# Design review: an antibody Fv against a Campylobacteraceae cell division protein

Target, a cell division protein from Campylobacteraceae (residues unprefixed): MNQNEINDLMYEVSVLLEAVLYFAGVDKKYLRKAAEVYVEMIDEALDDKDLKGVDEVIEVVKFLKADHPEFFKK

Starting Fv (heavy chain H: and light chain L:, each numbered sequentially): VH: QVQLVQSGAEVKKPGASVKVSCKAFGYTFTDYYMHWVRQAPGQGLEWVGWINAKKGHTRYAQKFQGRVTMTRDTSISTAYMELSRLRSDDTAVYYCARVPKNGNYEDDSWGQGTMVTVSS VL: DIQMTQSPSSVSASVGDRVTIACQASQYIWFLLNWYQQRPGKAPQLLIYKASKLKSGVPSRFSGSGSGTDFTLTINSLQPEDFATYYCQQYHRFSKTFGGGTKLEIK

This is the structural model for those sequences.
């Protein structure tokens, strides 16, 4: 897979992440910022857990909500 | 003021082990990861691994898996790296580096380095 | 582990020159990239984090750009103190690998 194909695929992944965050309760004005923080905190959220697949994403979103409640709709 | 103070230089023979210490000052030791990075003479930086100071969980670079053990003693705010079955290409300066858990590297700090020399 | 390919391995330049250093990740790392400067005999010092954010106290002649897999450090108007070795480091997931380094030498 060349760099352009990787970048195109990861764009799709990034917008899907924002959609997941939106439906998890993130305010639209914070979607991009919340996605950035999501990827930054994967280590901290998962370092003590043996999770796989979608459970990883669920756990990081839970951690994000606890650590950054200001991103979420009241 | 944040400071990381490492143990002194070591000279070892091939096949031995070395344990380097890194004592932390000026911050809450358990709020951060401690990373270990080495640099052979004239060579680049090489990440060895990290330890979660609070929980003791570790991740090692694949190259060192099976030969490195990272531990810590939270009562004296000290991290340790032990490298076993030493060989001459393990000769390097070994650094500890504090890293925030949330990826905000603005607050990074490095120890002074510990020279480990492996020679027959 | 994510491989970081850094180029060039060395560059000769003069005071006042503009220098560009490249770093490429083997996997998508978003913006999770650091740039370090290391002077001889010293521990590395952080210049840039999150690909483009300048650490406090770092001169504005340093800048970082890129995201995903391709990243660039640019030094505008080189100064004598800038002759050092530069490393990128990815910090996306668990592993925190470095590029091979770029030695910046005075011409």
């Amino acid at each position: 897979m060349n760099q352009n194909e990787i970048n195109d695929l990861m764009y799709e992944v990034s917008v899907l992440l924002e959609a997941v965050l939106y439906f998890a309760g993130v305010d639209k004005k914070y979607l991009r910022k919340a996605a950035e923080v999501y990827v930054e905190m994967i280590d901290e959220a998962l370092d003590d857990k043996d999770l796989k697949g979608v459970d990883e994403v669920i756990e990081v979103v839970k951690f994000l909500k606890a650590d950054h409640p200001e991103f979420f709709k009241k | 003021q944040v400071q990381l103070v490492q143990s002194g230089a070591e000279v070892k023979k091939p096949g031995a082990s070395v344990k380097v210490s890194c004592k932390a000052f000026g911050y809450t030791f358990t709020d951060y990861y401690m990373h270990w990075v080495r640099q052979a003479p004239g060579q680049g930086l090489e990440w060895v691994g990290w330890i979660n100071a609070k929980k003791g969980h570790t991740r090692y670079a694949q190259k060192f898996q099976g030969r490195v053990t990272m531990t810590r003693d939270t009562s004296i705010s000290t991290a340790y790296m032990e490298l076993s079955r030493l060989r001459s290409d393990d000769t390097a300066v070994y650094y500890c580096a504090r890293v925030p858990k949330n990826g905000n590297y603005e607050d990074d700090s490095w120890g002074q380095g510990t020279m480990v020399t492996v020679s027959s | 582990d994510i491989q970081m390919t850094q180029s060039p391995s060395s560059v000769s330049a003069s005071v006042g020159d503009r220098v560009t250093i490249a770093c490429q990740a083997s996997q998508y790392i978003w913006f999770l990239l650091n740039w370090y400067q290391q002077r001889p005999g010293k521990a590395p010092q952080l210049l840039i984090y999150k690909a483009s954010k300048l650490k406090s106290g770092v001169p504005s002649r340093f800048s970082g750009s890129g995201s995903g897999t391709d990243f660039t450090l640019t030094i505008n108007s080189l100064q004598p103190e800038d002759f050092a070795t530069y490393y990128c480091q990815q910090y996306h997931r668990f592993s925190k690998t470095f590029g091979g380094g770029t030695k910046l030498e005075i011409k």

All structures and binding effects described here are model predictions, not experimental findings.

## 1. H:W50Y/H:H57N

With H:W50Y/H:H57N, the predicted hold on the target was tighter, and this variant replaced the starting design as the reference. In CDR-H2, H:Trp50 had simply rested against Asp47, whereas H:Tyr50 hydrogen-bonded to Asp43 and Asp47. H:Asn57 kept the histidine's contact with Asp48 and added hydrogen bonds to the side chain and backbone of Asp47. Donors facing these carboxylates probably outweighed the bonds lost by H:Asn52 and the L:Phe94 backbone, though neither substitution was tested alone.

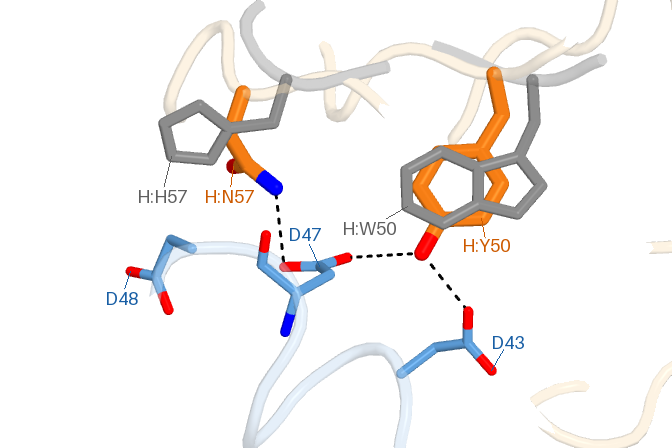
H:W50Y/H:H57N beside Asp43, Asp47 and Asp48, with old side chains gray, new ones orange and target residues blue. Only one of the repeated predictions is pictured each time, with dashes for its possible hydrogen bonds; only those that persist from model to model count as bonds in the text.

## 2. H:Y50F/H:R59Y/L:F94S

Carrying H:Y50F/H:R59Y/L:F94S, the modelled complex appeared far less stable than the reference. Without a hydroxyl, H:Phe50 could not hydrogen-bond to Asp43 or Asp47, and nearby H:Tyr59 lost the arginine's bond to the Asp47 backbone. In CDR-L3, the small L:Ser94 gave up the ring's contacts with Asp43, Leu46 and Asp47. Together, the substitutions seem to have stripped support from the end of this target helix.

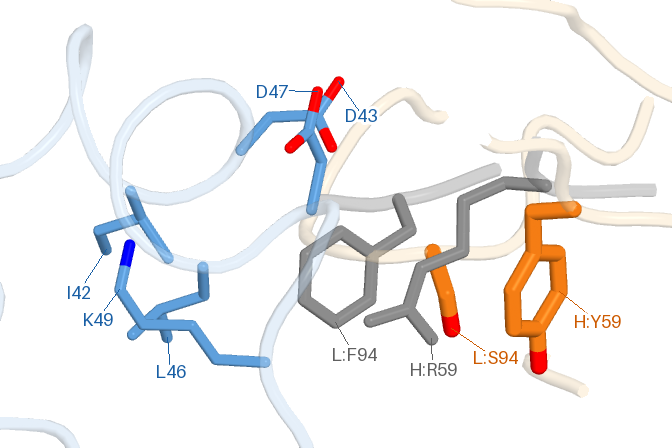
H:R59Y/L:F94S with Asp43, Leu46, Asp47 and Lys49.

## 3. H:Y33S/H:N102T/L:F31M

In silico, the H:Y33S/H:N102T/L:F31M variant's affinity was on par with the reference, which was retained. In CDR-H1, H:Ser33 lost the tyrosine's hydrogen bonds to Asp47 and the Glu44 backbone. In CDR-L1, L:Met31 still met Glu36 and Glu40 but missed Val39. H:Thr102 in CDR-H3 may have compensated, bonding to the backbone of Glu40, a residue the asparagine had only grazed.

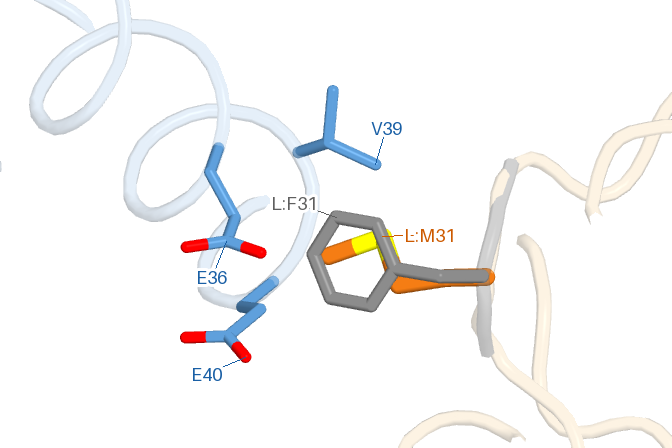
L:F31M with Glu36, Val39 and Glu40.

## 4. H:Y50F/H:G103R/L:F31M

H:Y50F/H:G103R/L:F31M loosened the predicted hold. Where glycine had offered almost nothing, H:Arg103 reached from CDR-H3 to form a salt bridge with Asp43 and a hydrogen bond to the Val39 backbone. However, H:Phe50 again lacked the tyrosine's hydrogen bonds, and this time L:Met31 kept none of the phenylalanine's contacts. Those losses may have outweighed the new charge pair.

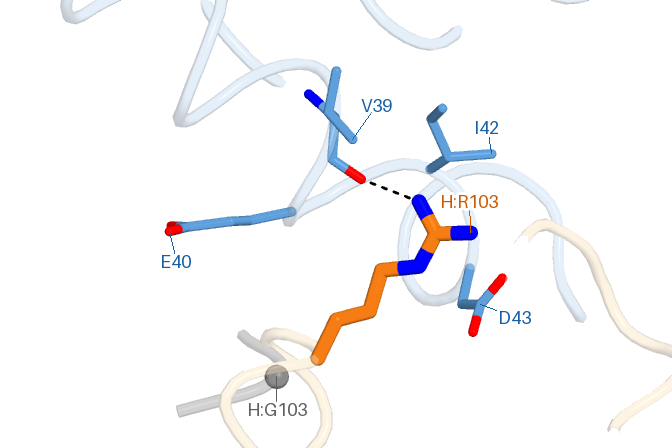
H:G103R with Val39, Glu40 and Asp43.

## 5. L:W30H/L:F31K

With L:W30H/L:F31K, the complex was predicted to be less stable than the reference. In CDR-L1, L:Trp30 had spanned Val13, Ser14 and Val39, but the smaller histidine reached only Val39. L:Lys31 found no lasting partner, although the phenylalanine had lain against acidic Glu36 and Glu40. This patch seems to reward broad nonpolar surface more than complementary charge.

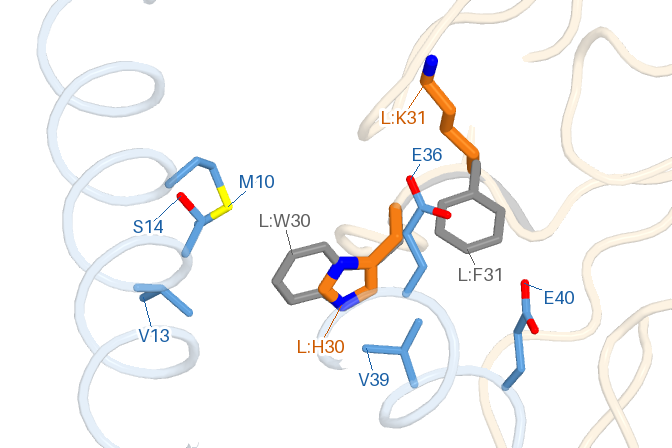
L:W30H/L:F31K with Val13, Ser14, Glu36, Val39 and Glu40.

## 6. H:K101N/L:K50Y/L:F94R

The computed affinity of H:K101N/L:K50Y/L:F94R fell far below the reference. Previously, H:Lys101 in CDR-H3 had touched Glu44, L:Lys50 in CDR-L2 had formed a salt bridge with Glu40, and L:Phe94 had covered Asp43, Leu46 and Asp47. The variant could not be placed reliably on the target, so its contacts were unknown. Removing lysines from an acidic surface and a ring from Leu46 were both plausible costs.

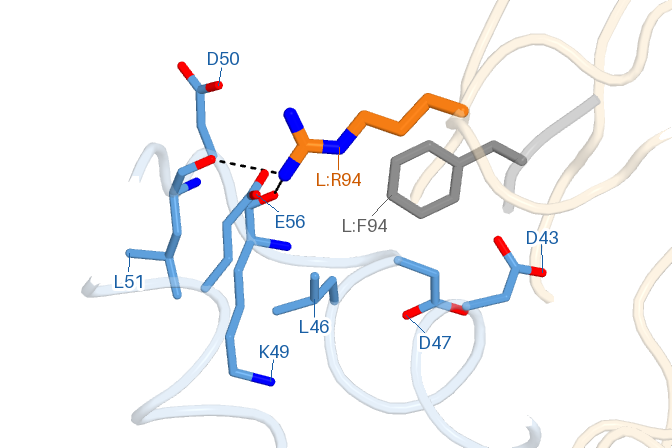
L:F94R with Asp43, Leu46, Asp47 and Glu56.

## 7. H:Y33N/H:D108L/L:F94Y

H:Y33N/H:D108L/L:F94Y tightened the predicted hold and became the reference. L:Tyr94 kept a ring against Leu46 and added hydrogen bonds to Glu56 and the Leu51 backbone, suiting a nonpolar site with a polar rim. H:Asn33 lost the tyrosine's hydrogen bonds and H:Tyr50 released Asp43, while H:Asn52 regained Asp47. Neither residue at H:108 in CDR-H3 made lasting contact, though removing a negative charge could help against an acidic target. L:Tyr94 offered the most visible explanation, but its effect was not isolated.

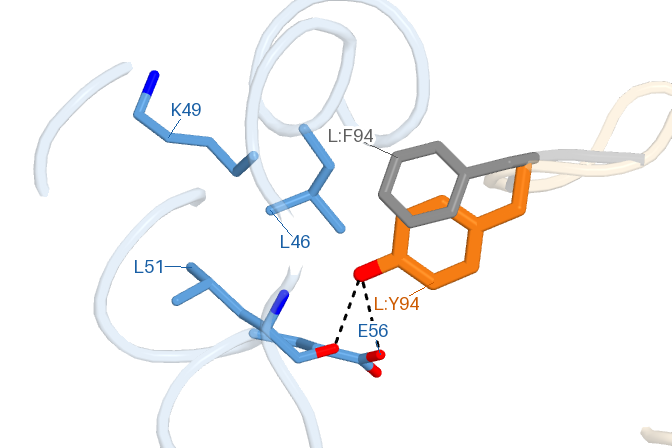
L:F94Y with Leu46, Leu51 and Glu56, the old binder superimposed on the new pose.

## 8. H:Y50N/L:Y28I/L:R93K

Carrying H:Y50N/L:Y28I/L:R93K, the modelled complex appeared more stable, and the variant became the reference. In CDR-L1, L:Ile28 lay against Met10 where the tyrosine had met Val13, and L:Trp30 also gained Met10. In CDR-L3, L:Lys93 reproduced the arginine's contacts with Ile42 and Leu46 and its salt bridge to Glu56. H:Asn50 lost the bond to Asp47, so tyrosine there was dispensable in this setting. A closer nonpolar fit around Met10 may have helped, but the contacts explained the gain only partly.

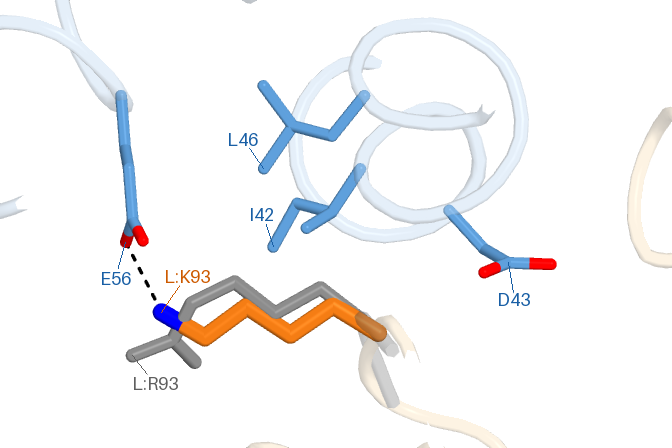
L:R93K with Ile42, Leu46 and Glu56.

## 9. H:N57D/H:N102D/L:L32T

In silico, affinity declined sharply with H:N57D/H:N102D/L:L32T. H:Asp57 lost the asparagine's hydrogen bonds to Asp47 and placed a negative charge beside Asp47 and Asp48, making repulsion a likely cause. H:Asp102 remained at the fringe of Glu40 and Glu44, also acidic. In CDR-L1, L:Thr32 only brushed Val39, which the longer leucine had covered.

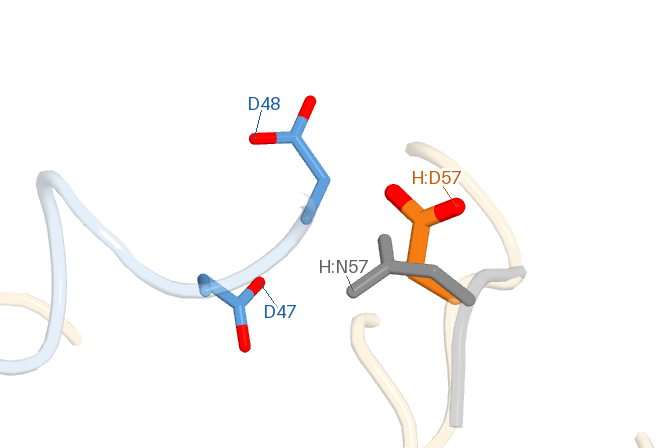
H:N57D with Asp47 and Asp48.

## 10. H:K101L/L:I28V/L:K93P

With H:K101L/L:I28V/L:K93P, the predicted hold was much looser. L:Pro93 still touched Ile42 and Leu46 but could not form the salt bridge to Glu56, and neighbouring L:Tyr94 lost its bond to that residue too. H:Leu101 largely withdrew from Glu44, while L:Val28 preserved the Met10 contact. Releasing Glu56 and shedding positive charge were the likeliest costs.

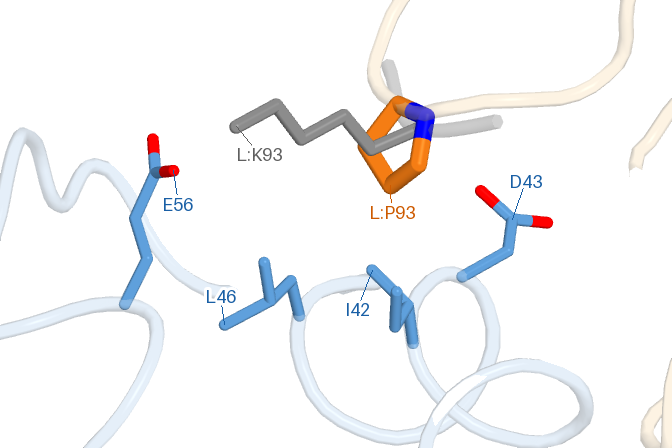
L:K93P with Ile42, Asp43, Leu46 and Glu56.

## 11. H:N57R/L:H92W/L:Y94L

The modelled H:N57R/L:H92W/L:Y94L complex appeared far less stable than the reference. H:Arg57 gained a salt bridge to Asp47, and L:Trp92 in CDR-L3 added Val39 to the histidine's contact with Ile42. Against that, L:Leu94 lost Leu46, Leu51 and Glu56, bonding only to Asp43 through its own backbone. H:Arg59 also let go of the Leu46 and Lys49 backbones. The new contacts apparently could not replace this grip around the target's loop.

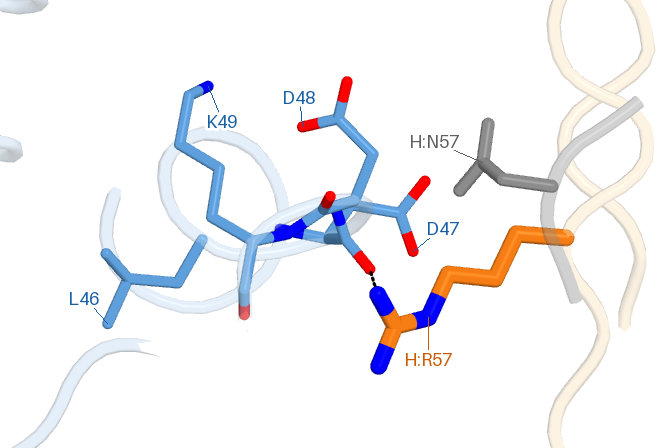
H:N57R with Leu46, Asp47, Asp48 and Lys49.

## 12. H:R59G/H:N102V/L:F31L

Computed affinity dropped steeply for H:R59G/H:N102V/L:F31L. H:Arg59 had hydrogen-bonded to the backbones of Leu46, Asp47 and Lys49 and paired with Asp50, all of which glycine abandoned. Arginine suits the exposed carbonyls at a helix end, so its removal probably mattered. L:Leu31 also lost the phenylalanine's contacts with Glu36, Val39 and Glu40, while H:Val102 settled against Glu44.

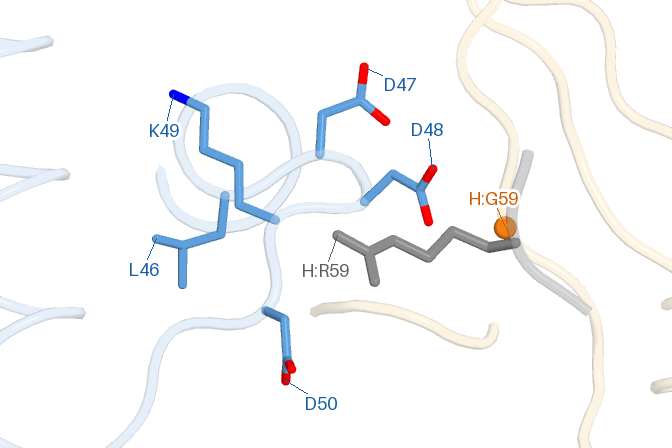
H:R59G with Leu46, Asp47, Lys49 and Asp50.

## 13. H:K55S/L:Y91F

H:K55S/L:Y91F left the predicted hold looser. In CDR-H2, the salt bridge from H:Lys55 to Asp48 became a hydrogen bond from neutral serine. Elsewhere, H:Asn57 lost a bond to Asp47 as H:Asn33 gained one, and H:Lys101 left Glu44. Either ring at L:91 in CDR-L3 only skimmed Asp43, so the lost charge pair was the more evident explanation, although an indirect role for the tyrosine remained possible.

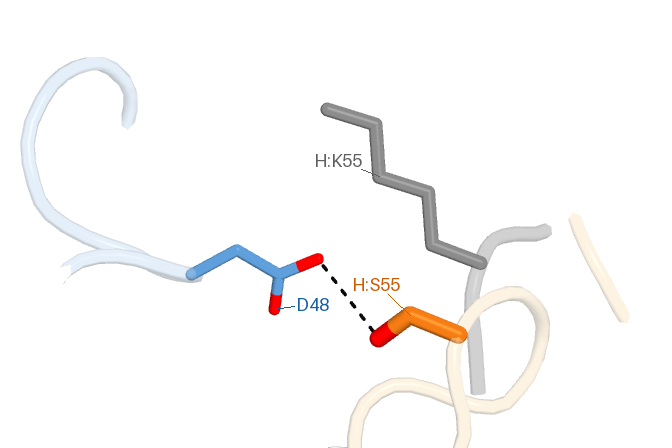
H:K55S with Asp48.

## 14. H:N57R/H:R59L

Carrying H:N57R/H:R59L, the complex was predicted to be less stable than the reference. H:Leu59 kept neither the arginine's backbone bonds nor its salt bridge to Asp50. H:Arg57 reached the Lys49 backbone but gave up the asparagine's bonds to Asp47. An arginine nearby in CDR-H2 thus seemed unable to stand in for H:Arg59, suggesting that placement mattered as well as charge.

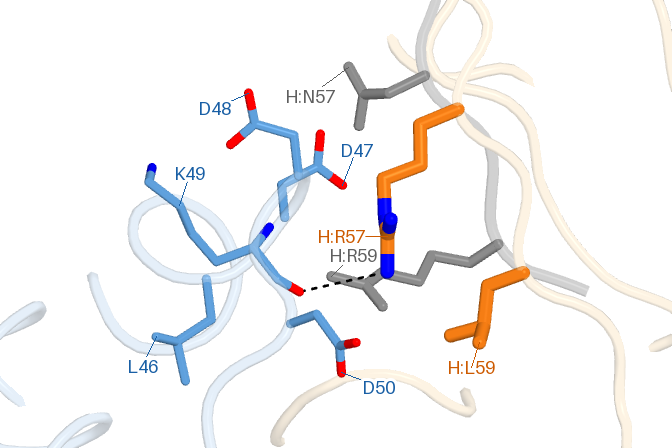
H:N57R/H:R59L with Asp47, Asp48, Lys49 and Asp50.

## 15. L:W30R/L:K50L/L:Y94F

In silico, the L:W30R/L:K50L/L:Y94F variant's affinity declined greatly. No trustworthy pose emerged, leaving only the former contacts to interpret. L:Trp30 had covered Met10, Val13, Leu17 and Val39, a nonpolar patch unlikely to welcome arginine. Leucine could not replace the salt bridge from L:Lys50 to Glu40, and L:Phe94 lacked the hydroxyl for bonding to Leu51 and Glu56. Any of these could have contributed.

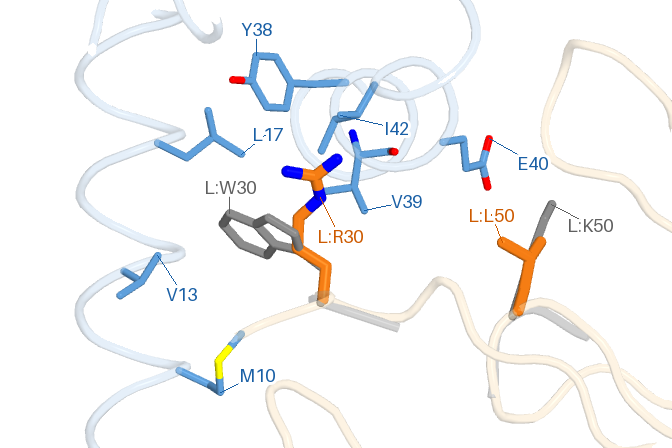
L:W30R/L:K50L with Met10, Val13, Leu17, Val39 and Glu40, the variant superimposed on the reference pose.

## 16. H:N57H/L:I28Y/L:K93R

H:N57H/L:I28Y/L:K93R, all returns to starting residues, made the predicted hold much looser. L:Arg93 kept the Glu56 salt bridge but lost Ile42 and Leu46, while L:Tyr28 still met Met10. H:His57 bonded to the side chains of Asp47 and Asp48 but no longer to the Asp47 backbone. Around it, H:Lys55 lost its salt bridge, and H:Arg59 traded the Leu46 and Lys49 backbones for Asp43. This CDR-H2 rearrangement may have been costly. Arginine at L:93 had fitted well earlier, so its poorer fit probably depended on context.

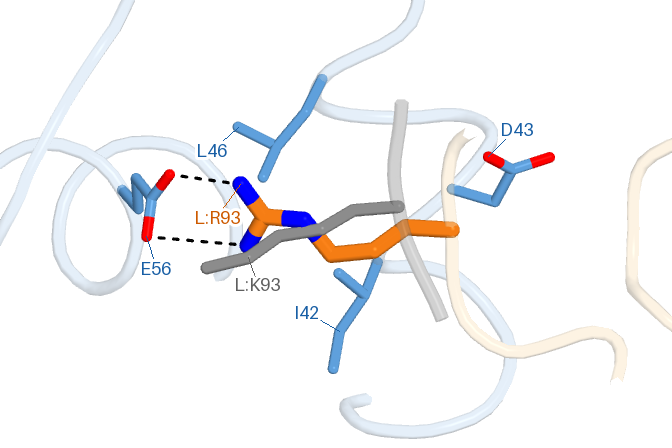
L:K93R with Ile42, Leu46 and Glu56.

## 17. L:F31L/L:K93E/L:Y94N

With L:F31L/L:K93E/L:Y94N, the modelled complex appeared far less stable than the reference. Its arrangement was too uncertain to assign contacts. Glutamate at L:93 would be expected to repel Glu56, the lysine's former partner. The other substitutions removed the rings that had covered Val39 from L:31 and Leu46 from L:94, probably adding to the loss.

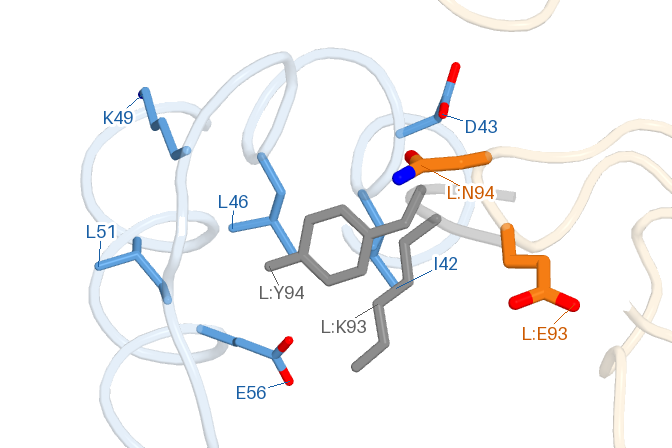
L:K93E/L:Y94N with Ile42, Leu46, Leu51 and Glu56.

## The best design and what the target wants

Variant 8 was the best overall: VH: QVQLVQSGAEVKKPGASVKVSCKAFGYTFTDYNMHWVRQAPGQGLEWVGNINAKKGNTRYAQKFQGRVTMTRDTSISTAYMELSRLRSDDTAVYYCARVPKNGNYEDLSWGQGTMVTVSS VL: DIQMTQSPSSVSASVGDRVTIACQASQIIWFLLNWYQQRPGKAPQLLIYKASKLKSGVPSRFSGSGSGTDFTLTINSLQPEDFATYYCQQYHKYSKTFGGGTKLEIK

It carried H:Y33N/H:W50N/H:H57N/H:D108L/L:Y28I/L:R93K/L:F94Y, accumulated through variants 1, 7 and 8. Its predicted binding was far better than the starting design's, and its interface was modelled with confidence.

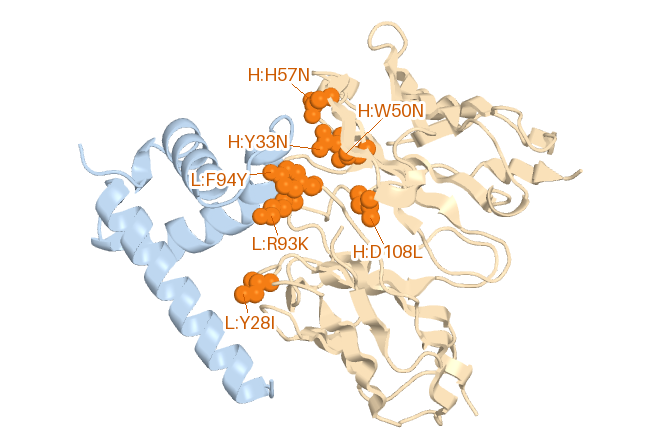
The whole final complex, with the target pale blue, the binder pale orange and side chains that differ from the start as orange spheres.

Because substitutions always came in groups, the preferences at individual positions are inferences. Along the acidic helix and its following loop, the predictions favor well-placed positive charges and hydrogen-bond donors. These include L:Lys50 at Glu40, L:Lys96 at Asp43, H:Lys101 at Glu44, H:Asn52 and H:Asn57 at Asp47, H:Lys55 at Asp48, and H:Arg59 at Asp50 and the nearby backbone.

On the surface formed by Met10, Val13, Leu17 and Val39, they favor nonpolar bulk from L:Ile28, L:Trp30, L:Phe31 and L:Leu32. Around Ile42, Leu46 and Glu56, they favor a nonpolar body with a charged or hydrogen-bonding tip, as in L:Lys93 and L:Tyr94. Aromatic residues at H:33 and H:50 appear dispensable.

The predictions argue against acidic residues at H:57 or L:93, against shrinking or charging L:Trp30, and against removing H:Arg59 or the ring at L:94. A new salt bridge elsewhere did not rescue variants that gave up established contacts.